Refining an antibody against a Bordetella carboxymuconolactone decarboxylase family protein

The target is a carboxymuconolactone decarboxylase family protein, or possibly one domain of it, from an unclassified Bordetella. The site is mostly helical, with adjoining loops, and the binder is an antibody Fv. All structures and binding effects here are computed rather than measured.

Target sequence: MNRGNSQPVLEAMRSEFPFLADATEAYALGDVWGRTVLDDRTRQIAAVAAFAAMGETGMMSVHAGYALNIGVPAEELKEAIYLVTVTSGFPPAIAASQALSKVIAQHAVTPGGKQK

Starting antibody: VH: QVQLQQSDAELVKPGASVKISCKASGYDFTEYASHWAKQKPEQGLEWIGYISPALRETKYNEKFKGKATLTADKSSSTAYMQLNSLTSEDSAVYFCKRAGEPHWGQGTTLTVSS VL: DIQMTQSPASLSVSVGETVTITCRASENIGYNLAWYQQKQGKSPQLLVYAADDLADGVPSRFSGSGSGTQYSLKINSLQSEDFGSYYCQHTESQPWTFGGGTRLEIK

Predicted structure:
Amino acid sequence: MNRGNSQPVLEAMRSEFPFLADATEAYALGDVWGRTVLDDRTRQIAAVAAFAAMGETGMMSVHAGYALNIGVPAEELKEAIYLVTVTSGFPPAIAASQALSKVIAQHAVTPGGKQK
Amino acid sequence: QVQLQQSDAELVKPGASVKISCKASGYDFTEYASHWAKQKPEQGLEWIGYISPALRETKYNEKFKGKATLTADKSSSTAYMQLNSLTSEDSAVYFCKRAGEPHWGQGTTLTVSS
Amino acid sequence: DIQMTQSPASLSVSVGETVTITCRASENIGYNLAWYQQKQGKSPQLLVYAADDLADGVPSRFSGSGSGTQYSLKINSLQSEDFGSYYCQHTESQPWTFGGGTRLEIK
């Protein structure tokens, strides 16, 4: 999805964990994210739901931003968070909802804006 | 550096059509939807819609369905907006804007005059 | 559609004064509200996002506040470069609508 562009989480780990950054780029971004059976909309919504369920709000936020950038409606991302209440319970869903609210606000009005 | 360069001002007659371009540079055009907005002189803004090259989708503000048609050319990294059946109410400055990052085109002034 | 009602439509004020511009949303939009400044002949420029977060490079004399349906933009100690038009925009759902604008003029 975000090929050739800086990914914030990846860049943060590159200097200290170069092998992990390289492996992430080659395998995850190259091999997995390059697959085409899922369209871009479905892939990003699935990623948002998966990271939300894990409590990984940082990575969830990155993928929510990618989704919003390509035009996935914020309403669809909210629906993914609602599913997390069933799959993982309210604590991770609440954390995800707070993080998603910030991404939505930043995306609609702040291209290149700052995260809180 | 991200830039959105819009086509030049247009002076057209009522009933005609016009196609405004917005050429993107400094980023991967396919990773961002392109939005369009209308602003009548010294008045407020109205969101027209967006086109997503990645999703192969367009979305329109209902007010502009039938008036505006959004297209994109991935190979030239250019978004287009066609406005049909022009009337004096269509006279405005039209902006393109990238989703996410706050980058606006410089605006294209459309004047519809008999 | 969510409607944004912005007031006042215009203000005539002097440098050094403090002004407040308000927006009301027809539905709860939480913190999904932005404020833009637009100089004549230019594209809009982001001032505030998420209702109360200042965009990069925006002077601290600008501040946003509000949640739910009521929002304000406050400009303390107005400077000569602050004259122009101001717009709120909600970002809750499509279509993203703007307020009618506030024209801020030098007295």

Antibody residues are marked HC (heavy chain) or LC (light chain) and numbered sequentially along each chain; unmarked residues are the target's. Initially, the HC loops meet D40, R41 and N69 to G71, while the LC reaches Q106, A108, V109 and K116. Each variant is built from, and compared with, the best design so far, called the incumbent.

1. The HC edits are A to R at position 54, which rests against I70, and E to S at position 101, which has no steady contact. Predicted affinity increases, and this variant becomes the incumbent. In a shifted pose, HC R54 keeps I70 and forms a salt bridge with D40, despite the like charge of R3 nearby. That pairing plausibly helps, though HC S101, now brushing V109 and T110, may contribute.

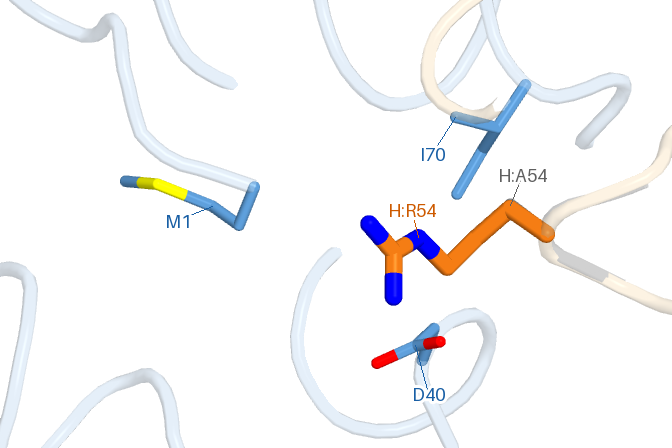
HC A to R at position 54, near M1, D40 and I70, with the old side chain gray, the new one orange and target residues blue. Only one of the repeated predictions is pictured each time, with dashes for its possible hydrogen bonds; the text goes by what most predictions agree on, which may be fewer bonds.

2. The HC takes R to S at position 54, the partner of D40, and G to F at position 100, which grazes H107, V109 and T110. The LC takes Y to E at position 31, which grazes A105, and A to Y at position 34, which lacks a steady contact. The combination is predicted to be very harmful and is dropped. No reliable pose emerges, so the lost charge and added bulk are only suspects.

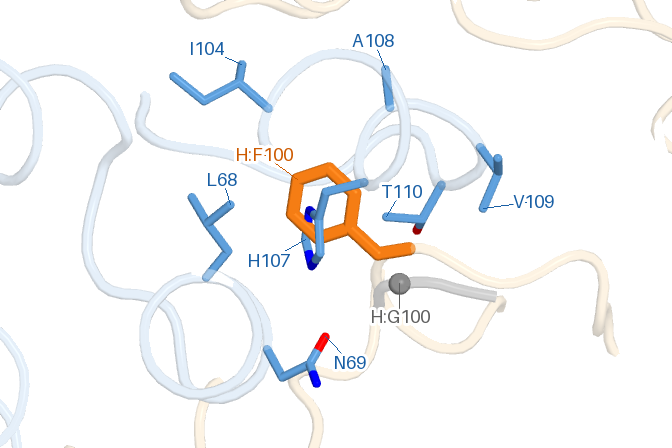
HC G to F at position 100, overlaid on the earlier pose near N69, H107 and V109.

3. The sole edit is HC A to E at position 99, which lies against N69. It is predicted to be helpful and is kept. The longer side chain retains N69 and reaches H107 with a hydrogen bond, which may explain the gain. The pose also shifts, bringing HC R98 to the T110 backbone and rearranging LC contacts.

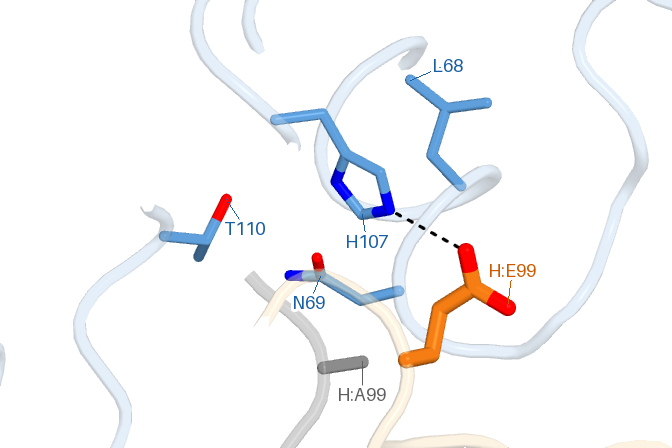
HC A to E at position 99, with L68, N69, H107 and T110.

4. Next is HC G to N at position 100, whose backbone bonds to that of V109. Predicted affinity is essentially unchanged, so the incumbent stays. The pose moves, and the asparagine bonds to H107, A108 and T110. However, HC R98 and HC E99 lose their bonds to T110 and H107, suggesting an even trade.

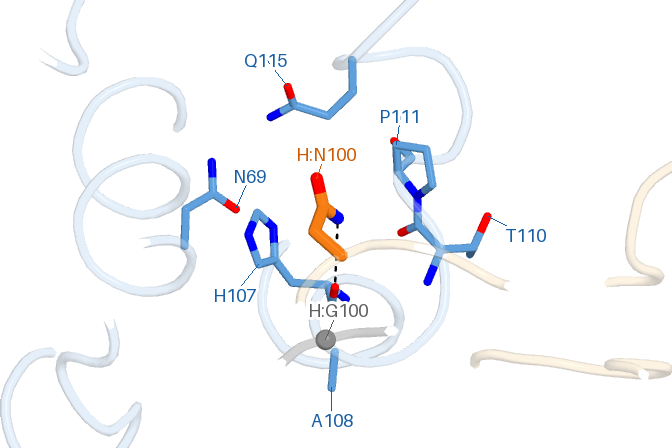
HC G to N at position 100, with H107, A108, T110 and P111.

5. The HC receives S to V at position 52, R to N at position 98, G to Y at position 100 and S to M at position 101. The first three old residues bond to the backbones of I70, T110 and V109, respectively; the last skims A108 and T110. This variant is expected to be a much weaker binder and is discarded. It has no dependable pose to inspect, although valine's side chain could not supply the bond to I70.

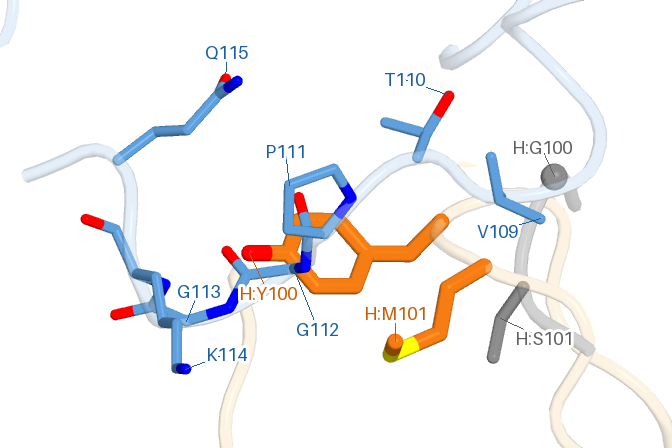
HC G to Y at position 100 and S to M at position 101, overlaid on the earlier pose beside V109 to Q115.

6. The HC edits are E to D at position 31, which bonds to Y66, and A to S at position 33, backbone-paired with N69. The LC edits are N to A at position 32, which grazes K78 and I104, and E to W at position 92, salt-bridged to K78. Predicted affinity increases, and all four are carried forward. The pose shifts, with LC W92 lying against K78, S101 and I104, and LC A32 against I104 and A105. HC S33 adds bonds to the N69 and G71 backbones. Together these may outweigh the lost salt bridge and Y66 bond.

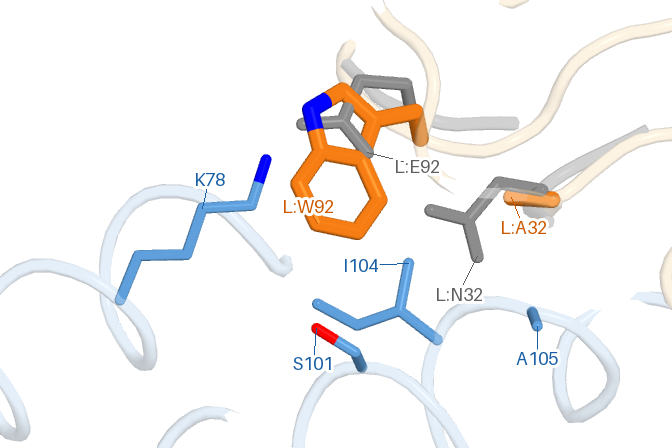
LC E to W at position 92 and N to A at position 32, with the old binder overlaid on the new pose near K78, S101, I104 and A105.

7. This variant combines HC Y to K at position 32, against N69; HC R to K at position 54, against D40 and I70; LC D to F at position 52, without steady contact; and LC S to V at position 93, against E75. Predicted affinity decreases sharply, and the incumbent stands. The edited positions keep their partners, including the salt bridge, so their contacts explain little. Elsewhere, HC K97 lets go of A108 and V109.

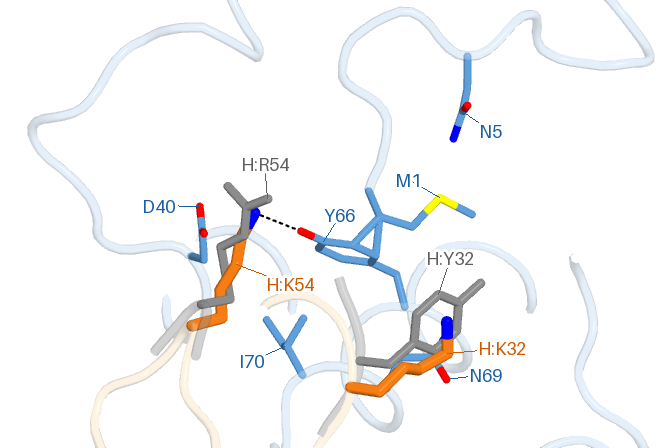
HC R to K at position 54 and Y to K at position 32, with D40, Y66, N69 and I70.

8. HC G to W at position 100, backbone-bonded to H107 and A108, accompanies LC A to Y at position 50, which touches A105. The pair is predicted to be strongly harmful and is rejected. The tryptophan reaches G65, N69, H107 and G112, and the tyrosine adds K102. Yet LC Y31 loses A105 and LC A32 loses I104, so the large rings may disturb the fit along that helix.

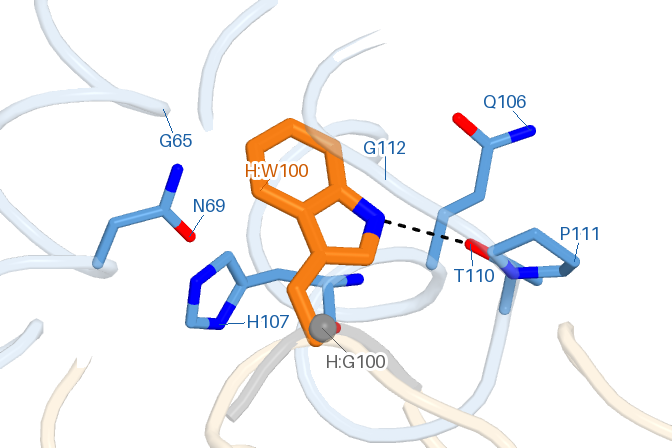
HC G to W at position 100, with G65, N69, H107 and G112.

9. The edit is LC S to T at position 93, which touches E75. It is predicted to be harmless but offers no gain, and serine stays. Threonine keeps the contact, suggesting room for its methyl group, although LC W92 loses its backbone bond to K78.

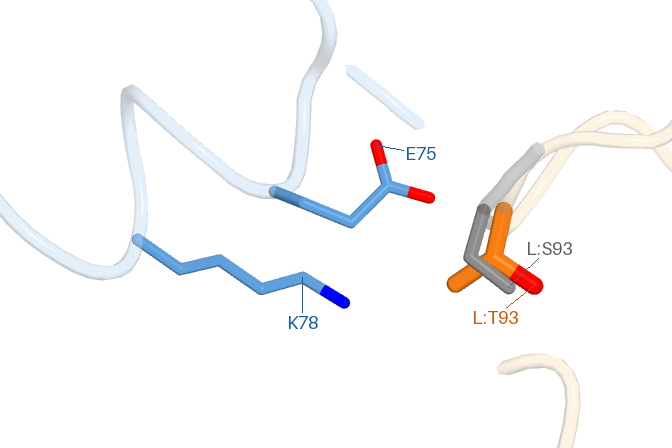
LC S to T at position 93, with E75 and K78.

10. The HC edits are Y to S at position 32, against N69; R to I at position 54, paired with D40; E to V at position 99, against L68 and N69; and G to L at position 100, bonded to H107 and A108. A much weaker binder is expected, and none is kept. Isoleucine touches D40 without a salt bridge, serine only brushes N69, and leucine takes up the L68 contact that valine loses. Any of these could contribute.

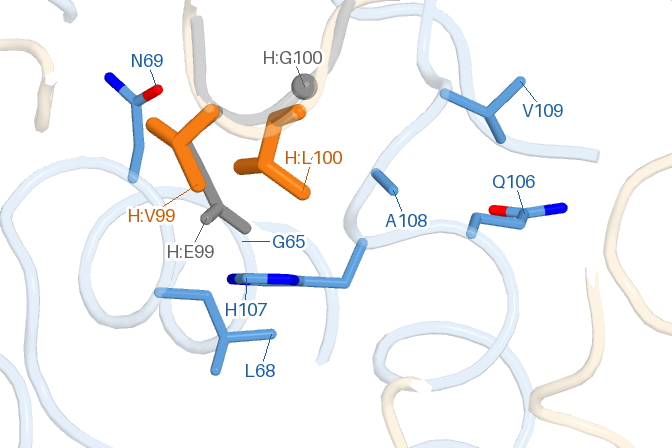
HC G to L at position 100 and E to V at position 99, with L68, N69, H107 and A108.

11. The only edit is HC S to T at position 52, which hydrogen-bonds to the I70 backbone. Predicted affinity decreases steeply, so serine remains. Threonine touches I70 without making the bond, while HC R54 loses I70 and HC L55 loses D40 and R41. The extra methyl group probably pushes this closely fitted loop out of place.

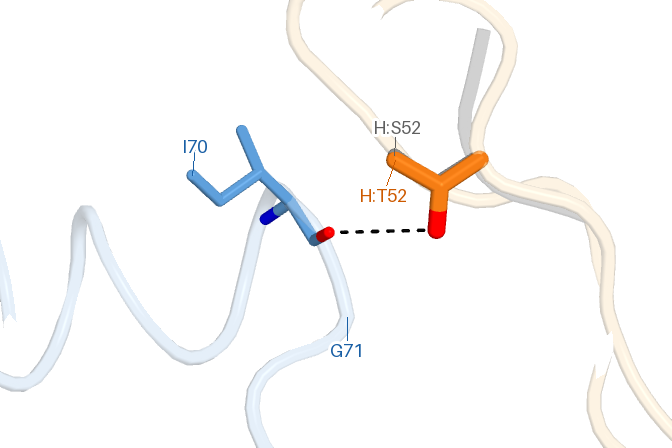
HC S to T at position 52, with I70 and G71.

12. The LC takes Q to W at position 94, whose backbone bonds to E75, and W to T at position 96, which rests on A108. These edits are predicted to be very harmful and are abandoned. The E75 bond survives, but threonine has no steady contact, and HC S33 loses side-chain bonds to N69 and G71. Removing the ring beside A108 may leave a gap.

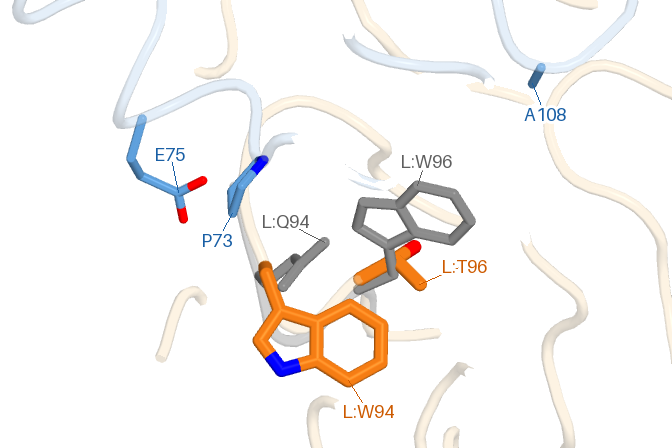
LC Q to W at position 94 and W to T at position 96, with P73, E75 and A108.

13. The LC edits are Y to L at position 49, a framework residue against Q106 and T110, and W to Y at position 92, against K78, S101 and I104. Predicted affinity decreases greatly, leaving the incumbent in place. Both edits shrink aromatic contact residues, but without a trustworthy pose neither can be singled out.

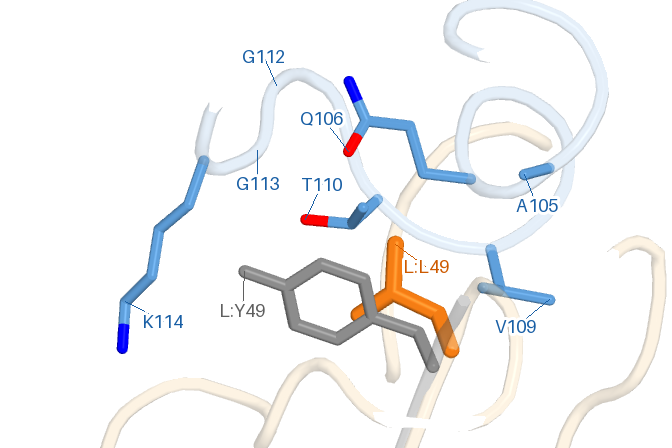
LC Y to L at position 49, overlaid on the earlier pose near Q106, V109 and T110.

14. The HC takes S to M at position 34, without steady contact; E to F at position 99, against L68 and N69; and G to N at position 100, bonded to H107 and A108. The LC takes Y to K at position 31, against K102 and A105. This variant is expected to be a stronger binder and becomes the incumbent. HC F99 spans L68, N69, H107 and A108, while HC N100 bonds to H107, A108 and T110; LC K31 only skims A105. Broader nonpolar contact may help, since the asparagine alone made no predicted difference earlier, but no edit is isolated here.

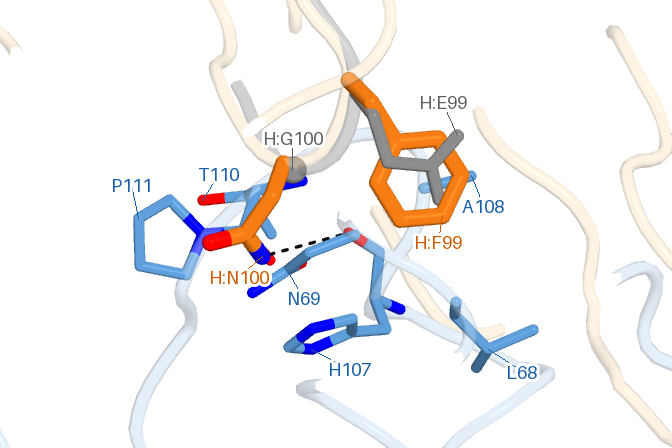
HC G to N at position 100 and E to F at position 99, with L68, N69, H107, A108 and T110.

15. The edit is HC S to D at position 101, lightly touching A108 to P111. Predicted affinity holds level, and the edit is not retained. Aspartate makes the same glancing contacts, so this position probably tolerates charge because it is peripheral.

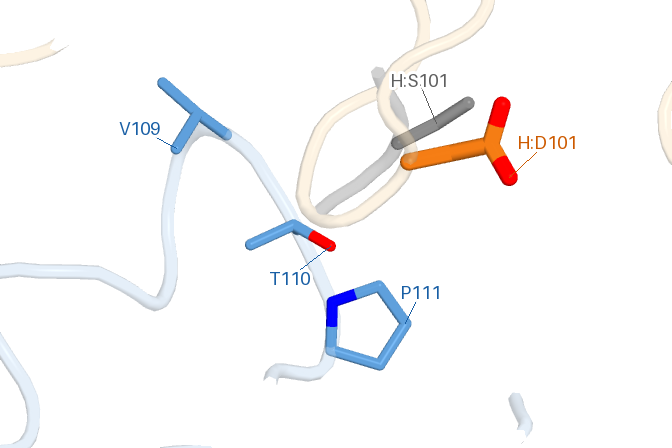
HC S to D at position 101, with V109, T110 and P111.

16. The HC edits are D to G at position 31, grazing N69 and I70; R to H at position 54, paired with D40; and F to L at position 99, against L68, N69, H107 and A108. They come with LC A to S at position 34, against V109. The set is predicted to be harmless, with no gain to displace the incumbent. Histidine hydrogen-bonds to D40 and leucine keeps all but H107, so both apparently fill similar roles.

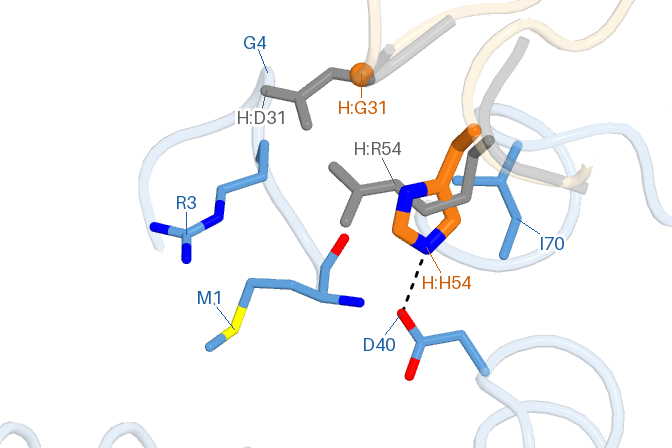
HC R to H at position 54 and D to G at position 31, with R3, D40 and I70.

17. The HC takes R to D at position 56, without steady contact, and N to G at position 100, bonded to H107, A108 and T110. The LC takes G to H at position 30, grazing S101 and A105, and S to T at position 93, grazing E75. Predicted affinity is about the same, and the incumbent stays. Glycine keeps only the A108 backbone bond, while threonine bonds to E75. This again suggests that the asparagine side chain is dispensable.

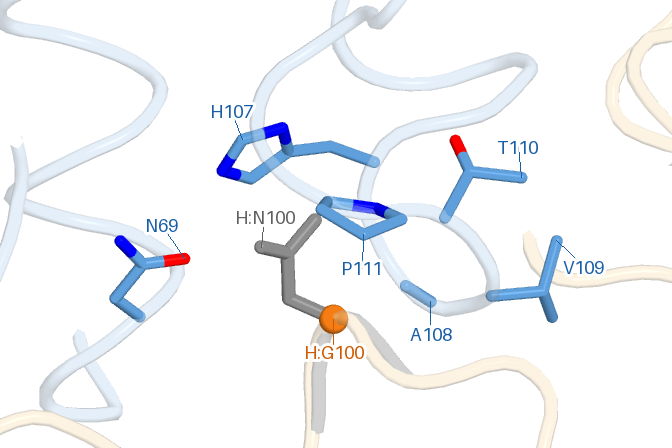
HC N to G at position 100, with H107, A108, T110 and P111.

The best design overall is variant 14, which also carries the edits of variants 1, 3 and 6, with phenylalanine superseding glutamate at HC position 99. Its modelled interface is confident, and it is expected to be a much stronger binder than the starting antibody.

Final antibody: VH: QVQLQQSDAELVKPGASVKISCKASGYDFTDYSMHWAKQKPEQGLEWIGYISPRLRETKYNEKFKGKATLTADKSSSTAYMQLNSLTSEDSAVYFCKRFNSPHWGQGTTLTVSS VL: DIQMTQSPASLSVSVGETVTITCRASENIGKALAWYQQKQGKSPQLLVYAADDLADGVPSRFSGSGSGTQYSLKINSLQSEDFGSYYCQHTWSQPWTFGGGTRLEIK

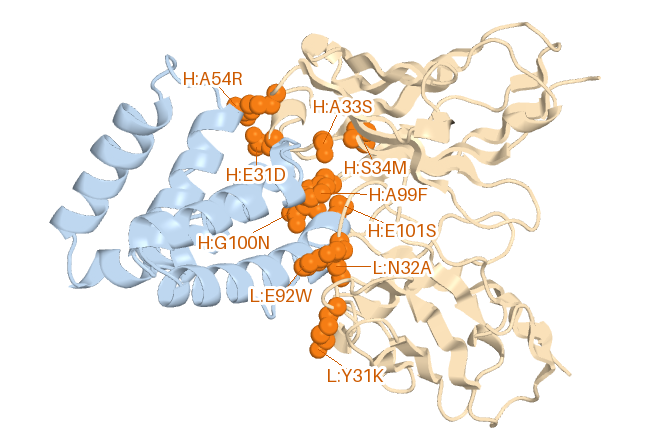
The whole final complex, with the target pale blue, the binder pale orange and side chains that differ from the start as orange spheres.

Around D40, R41 and N69 to G71, the predictions favor a close polar fit: serine at HC position 52, arginine or perhaps histidine at HC position 54, and HC L55 and HC E57 beside R41. HC Y32 and HC S33 hold N69. At HC position 99 they favor a side chain that bridges L68 and N69 to H107 or A108, with phenylalanine or leucine serving well. Across K78 and S101 to T110, they favor aromatic cover from LC Y49, LC W92 and LC W96, with a small LC A32 alongside.

The clearest thing to avoid is threonine at HC position 52, which is predicted to be very harmful on its own. The predictions also argue against shrinking those LC aromatics or placing large hydrophobic residues at HC position 100, where glycine or asparagine suffices, although that evidence comes from combined edits. HC position 101 and LC position 93 appear to tolerate modest changes.